How does a small helical protein get a grip on a surface that is part loop, part helix, with greasy side chains scattered among charged ones? It has to cover the nonpolar patches while finding partners for the polar groups it takes away from water. That is the problem at our site, on a phosphoglycerate mutase family protein from the Azotobacter group.

Here is the target: MKKLFLIRHAKSPKEGAAFSDRDRPLAERGRRDLEKMGRRLAKRSIKPDLILSSPALRTLATAEGIARLLDYSLKDIETDDRLYACQADELLDIIRTQDDKLKSVLLVGHNPQLAELARRLSGKIGRLPTCSVVEFKFDAESWSSVGEFKPAKVKLDRPK

And here is the starting minibinder, 64 residues long: DPELRALFEEAFAEALRKYPGDLRKMQKELARYYRSNAPERLNTAESLNEQLEMFMKRAAELRQ

Computed backbone of the complex, before any changes:
């Protein structure tokens, strides 16, 4: 049994490319949404074995906000440079190569690849707004079989 | 937090000195300065996020 949480980073400013994209901060609205969604995860007693994030500031700040609310040590958050700009196929490959001792993985990433992966895995999720959380439960012994069959459960939650 | 504000003012002054008129390079230098100089308790993505928000507000004021 494997649990996967896909989280699109919280809202960041809509400013153009005048500033470094990797260092775009979260917007105030995004921080409020993050607090709300993190508290929902904590209330459900979600305890990921790994929090994995793109190295962008907006994804790391989102991962840190969630980690604090889940009592997950910030030092244990891992980054993978490929998550910053990969396509959905590579995103799936990253998930499929996770250590099978991990039973639950929470991944903070970017659209469009995150929404595309969520659509591929579920067959029905179309949009993934900022700070959305998609929970998948796979009846699988290994991460390497994720994407080969339909999940046993799919739940989408988003800030209203 | 006075320490966070002091770090911001130091980082902003250094960025402005190095790259006057180049907001992209100033933002990058501010982030670099902060990561290199922030004490451990303030060396988080959340705190750097606050630094860069202050930068964007300060830069908008300079353009007025």

Every structure and every verdict on binding here comes from computation, not measurement. Each candidate is built from, and compared with, the best design so far, which we call the baseline. Substitutions are always in the binder.

We begin with R24L+T44K+E46K. Binder R24 grazes the target loop around F19, T44 lightly touches target E64, R68 and L74, and E46 makes a salt bridge to target R68 and a backbone hydrogen bond to E64. Predicted affinity is far lower, and no reliable bound arrangement emerges. Putting a lysine opposite an arginine is a plausible cause, though we cannot separate the three substitutions.

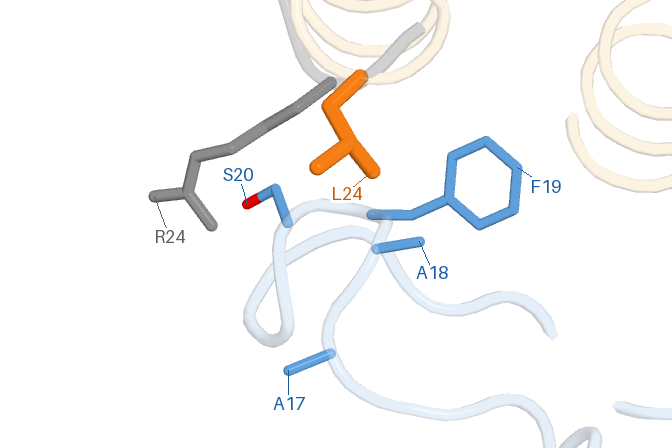
R24L overlaid on the baseline pose, with the old side chain gray, the new one orange, and target A17, A18, F19 and S20 blue. Dashes in these pictures mark polar contacts in a single prediction; only those that persist from model to model count as bonds in the text.

Next is Q27D+N49V+M56K. Binder Q27 rests on target F19 and hydrogen bonds to the S20 backbone. N49 lies against target P25 and L26, bonding to the L26 backbone, while M56 covers target E15, F19 and P25. This candidate ranks far lower. Valine has no amide to offer the backbone, and two new charges arrive beside an aromatic ring; either could be costly.

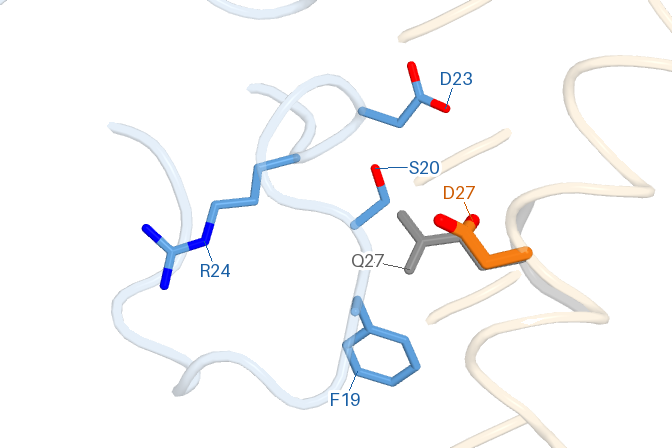
Q27D superimposed on the baseline pose, beside target F19, S20, D23 and R24.

Now consider A11L+Q27R+L48R. Binder A11, in the first helix, has no steady target contact, Q27 meets the loop as before, and L48 sits against target L57. The combination is expected to reduce affinity sharply. Perhaps the long, charged arginines fit poorly where an amide and a leucine lie.

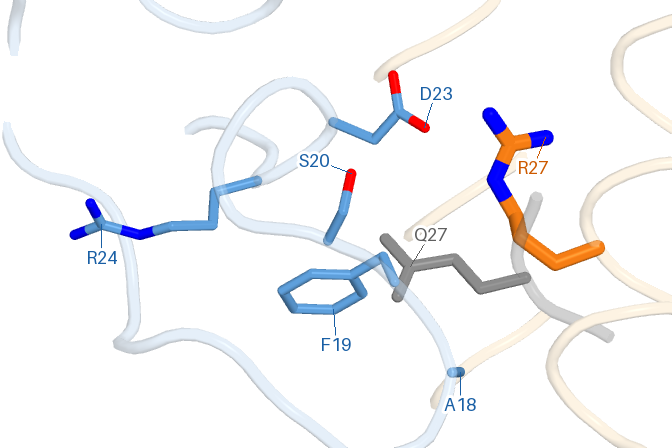
Q27R with target A18, F19, S20, D23 and R24.

In L4E+L52V+M56H, binder L4 makes no lasting contact, L52 touches target D23 and P25, and M56 lies over the neighboring patch around F19. Predicted affinity is lower, with no dependable placement on the target. A shorter valine and a more polar histidine may cover that patch less well.

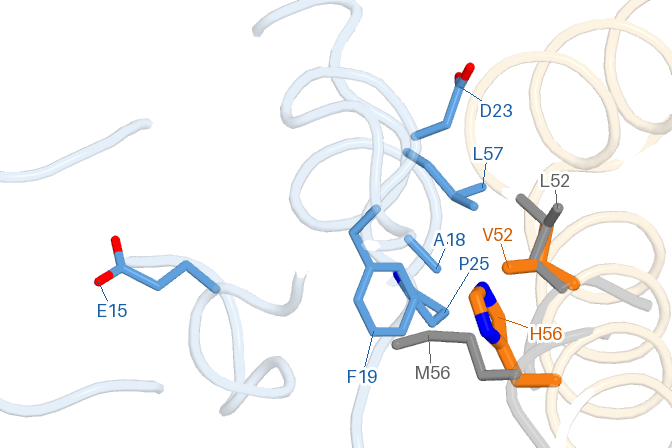
L52V and M56H among target E15, A18, F19, D23, P25 and L57.

What about R24F+T44S+F55Y? Binder R24 and T44 only brush the target, while F55 leans on target F19. The candidate ranks far below the baseline. The contacts do not explain so large a drop, and no single substitution can be blamed.

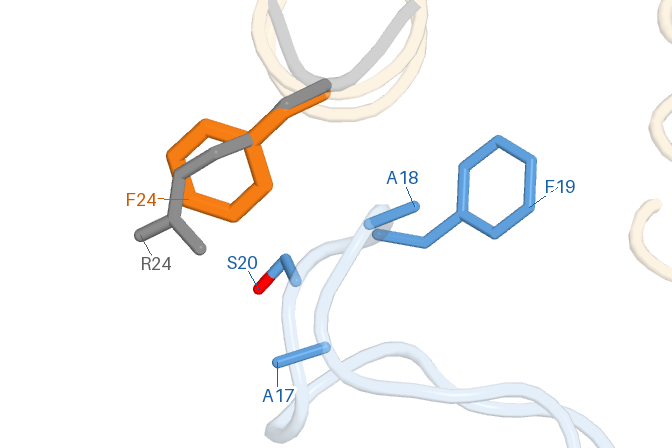
R24F placed on the baseline pose, near target A17, A18, F19 and S20.

Take E46Q alone, at the third-helix glutamate that pairs with target R68 and bonds through its backbone to E64. Predicted affinity is much lower, and the binder has no convincing docked position. Glutamine keeps nearly the same shape without the charge, so we can infer that the charge matters.

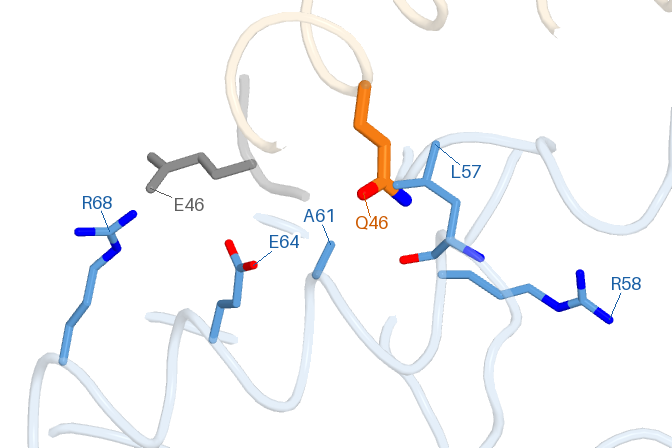
E46Q overlaid on the baseline pose, with target L57, R58, A61, E64 and R68.

Two residues along, L48V changes the leucine that meets target L57. It ranks lower. We have no trustworthy new contacts to inspect, but valine is shorter and less comfortable in a helix, so it may struggle to reach its partner.

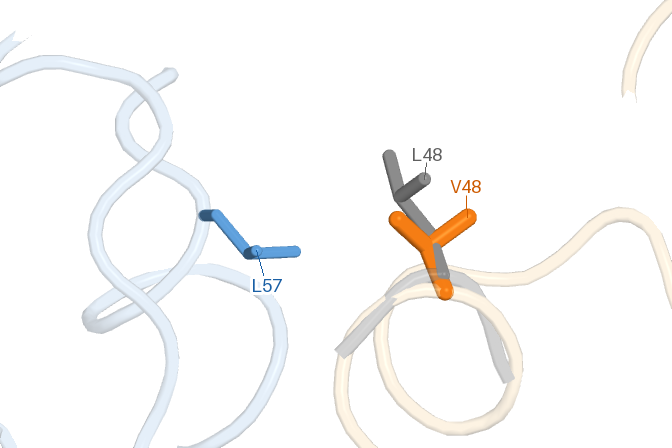
L48V opposite target L57.

Back on the second helix, Q27N removes one methylene from the side chain that touches target F19 and bonds to the S20 backbone. Predicted affinity is higher. N27 stays against F19 but now bonds to the backbone of target A18. Elsewhere, binder R24 gains a hydrogen bond to the target G16 backbone, and E46 gains one to the G65 backbone along with packing against E64. Binder A45 and M56 give up their packing against target E64 and E15, respectively. The shorter amide seems to let the binder settle differently against the loop. Q27N goes forward in the new baseline.

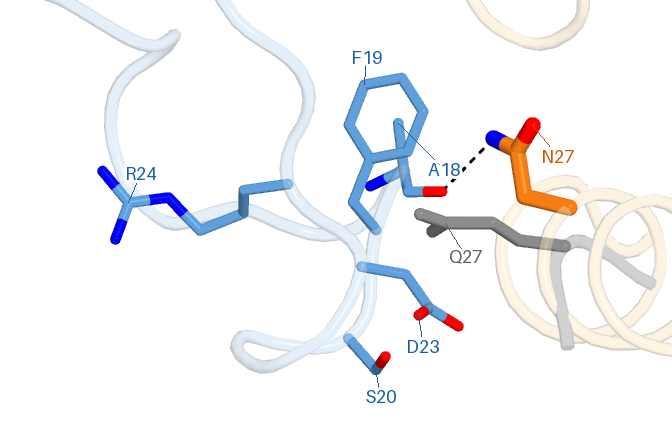
Q27N beside target A18, F19, S20, D23 and R24.

From there comes R24N+N27M+A45E. Binder R24 now bonds to the backbone of target G16 and F19 and touches S20, N27 holds target A18 and F19, and A45 nestles against target L60 and A61. The result ranks far lower. Methionine cannot replace the amide's hydrogen bond, and glutamate brings bulk and negative charge near target E64. Both are reasonable suspects, as is shortening R24.

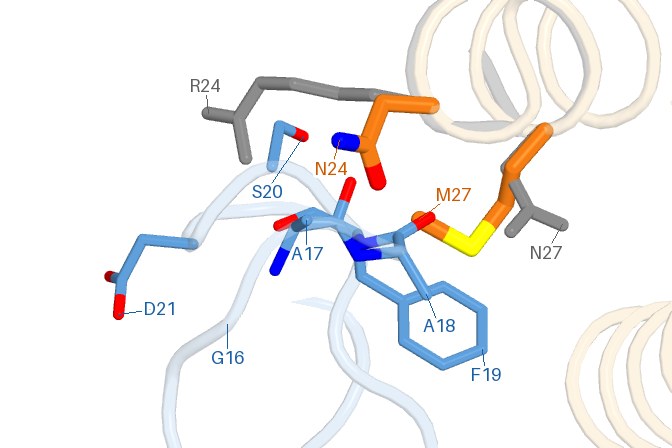
R24N and N27M superimposed on the baseline pose, along target G16 through D21.

M56F puts an aromatic ring in place of the methionine that now contacts target A18 and F19. This substitution is expected to reduce affinity greatly. F56 retains only F19. Binder R24 loses its bond to target G16 and L52 leaves F19, although N27, A45 and L52 pick up contacts with target A18, E64 and D23, respectively. A rigid ring probably follows this loop less readily than flexible methionine does.

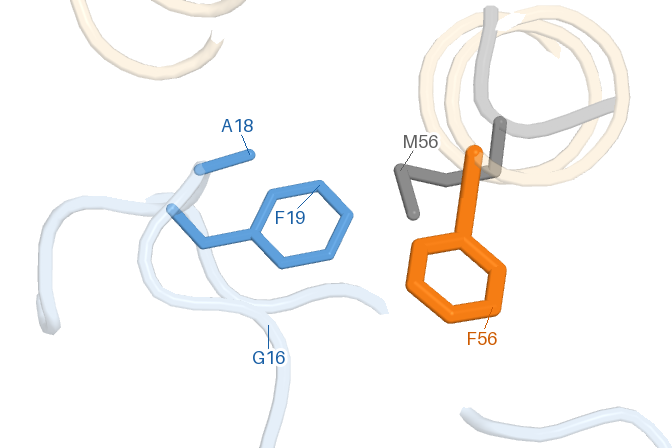
M56F with target G16, A18 and F19.

Now look at R24Y+E53I+M54L. Binder R24 has its hydrogen bonds to the loop backbone, E53 forms a salt bridge with target R31, and M54 has no consistent contact. Together, these substitutions are expected to enhance affinity. Y24 lies across target A18, F19 and S20, I53 rests on target P25, and L54 still has no steady partner. Target R31 remains paired, with binder E50. Added nonpolar coverage may outweigh the polar contacts given up, but the credit belongs to the set. All three join Q27N in the baseline.

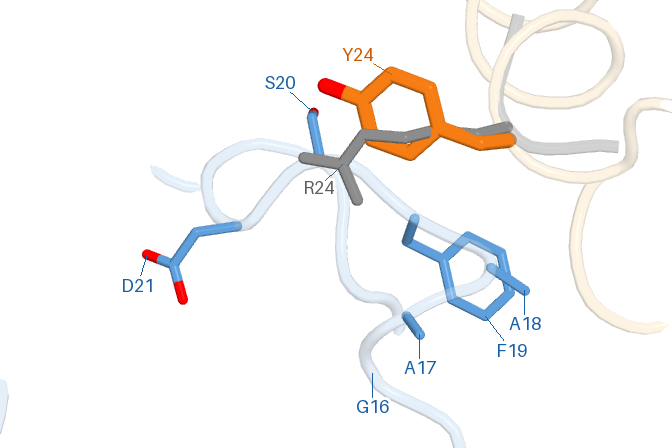
R24Y alongside target G16 through D21.

E46D shortens the binder glutamate that lies against target E64 and R68, salt bridging to the arginine while close to the like charge of E64. Predicted affinity falls far below the baseline's, with no reliable complex. Taken with E46Q, this suggests that the position needs reach as well as charge.

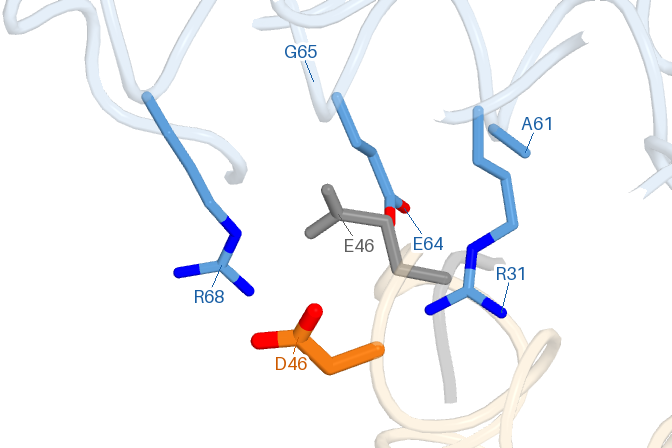
E46D placed on the baseline pose, with target R31, A61, E64, G65 and R68.

In L23I+L48T+I53E, binder L23 just skims target A18, L48 meets target L57, and I53 covers target P25. This candidate ranks much lower. Threonine is short like valine and also polar, which fits our earlier reading of position 48. We cannot tell what restoring glutamate at 53 contributes on its own.

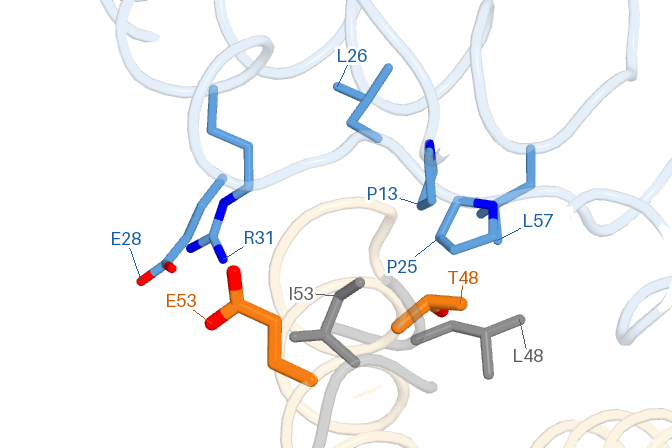
I53E and L48T overlaid on the baseline pose, among target P13, P25, L26, E28, R31 and L57.

L23V+A45L+L52I exchanges one hydrophobic residue for another at each position. Binder L23 is at the fringe by target A18, A45 faces target L60 and A61, and L52 spans target F19 and P25. Predicted affinity is far lower. Leucine may be too large for the alanine's space, and isoleucine's branching may alter the fit against the loop.

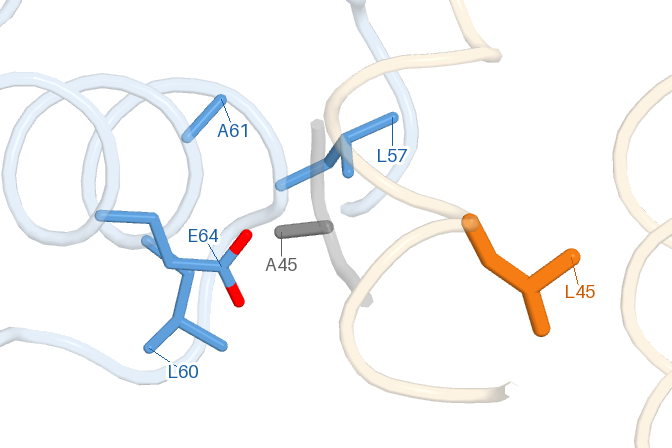
A45L superimposed on the baseline pose, facing target L57, L60, A61 and E64.

L48V now appears on the current baseline, where the leucine still contacts target L57. Here it ranks far lower, again without a credible bound geometry. Lost reach remains the likely reason, though the contacts do not explain why the penalty is larger in this background.

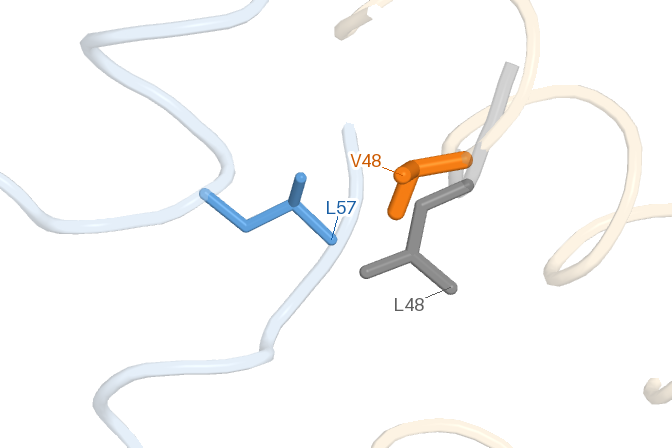
L48V placed on the baseline pose, next to target L57.

With A45N, an amide replaces the methyl group against target L60 and A61, at a residue whose backbone bonds to target E64. The substitution is expected to reduce affinity substantially, and no firm placement is found. Glutamate and leucine here also belong to much lower-ranking candidates, so the simplest inference is that the helices approach too closely for a larger side chain.

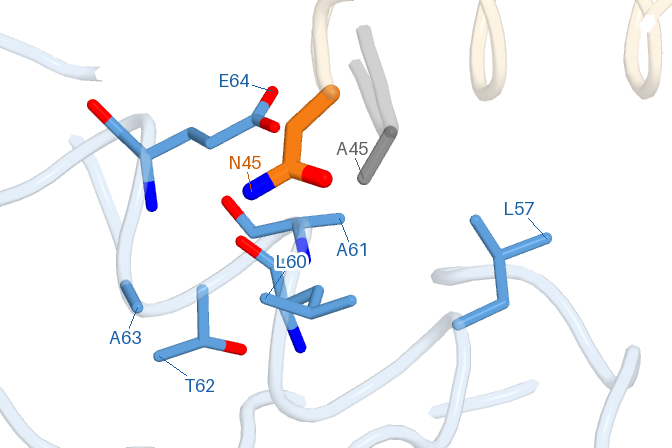
A45N overlaid on the baseline pose, with target L57 and L60 through E64.

The best design overall therefore carries R24Y+Q27N+E53I+M54L. It ranks far higher than the start, and its interface is modelled with confidence.

Its sequence is: DPELRALFEEAFAEALRKYPGDLYKMNKELARYYRSNAPERLNTAESLNEQLILFMKRAAELRQ

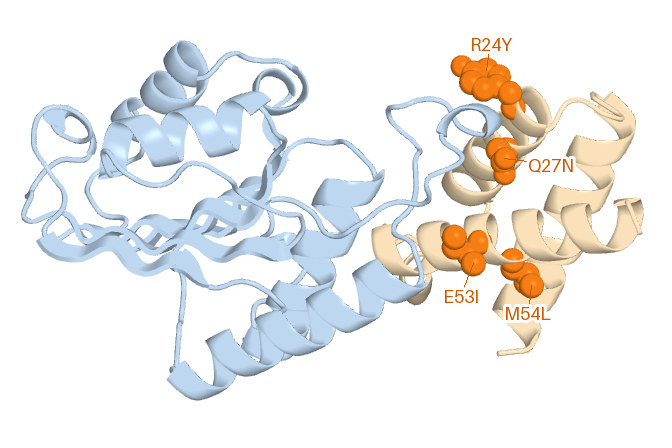
The whole final complex, with the target pale blue, the binder pale orange, and the side chains of R24Y+Q27N+E53I+M54L as orange spheres.

So what does this target want from a binder? Against its helix, the predictions favor a small alanine at binder position 45 facing target L60 and A61, a glutamate at 46 reaching target R68, and a leucine at 48 meeting target L57. Against its loop, they favor a short amide at 27 for the target A18 backbone and a flexible methionine at 56 beside target F19. Each of those preferences has a single substitution behind it.

With less direct support, they favor covering the target's F19 and P25 region with binder Y24, L52 and I53. The modelled interface also keeps polar links from binder N49 to the target L26 backbone, binder R35 to target D23, and binder E50 to target R31.

The predictions argue against enlarging position 45, neutralizing or shortening 46, trimming 48, or putting phenylalanine at 56. More tentatively, they also disfavor new charges beside target F19. At this site, predicted affinity depends on a side chain's length and shape as well as its chemical class.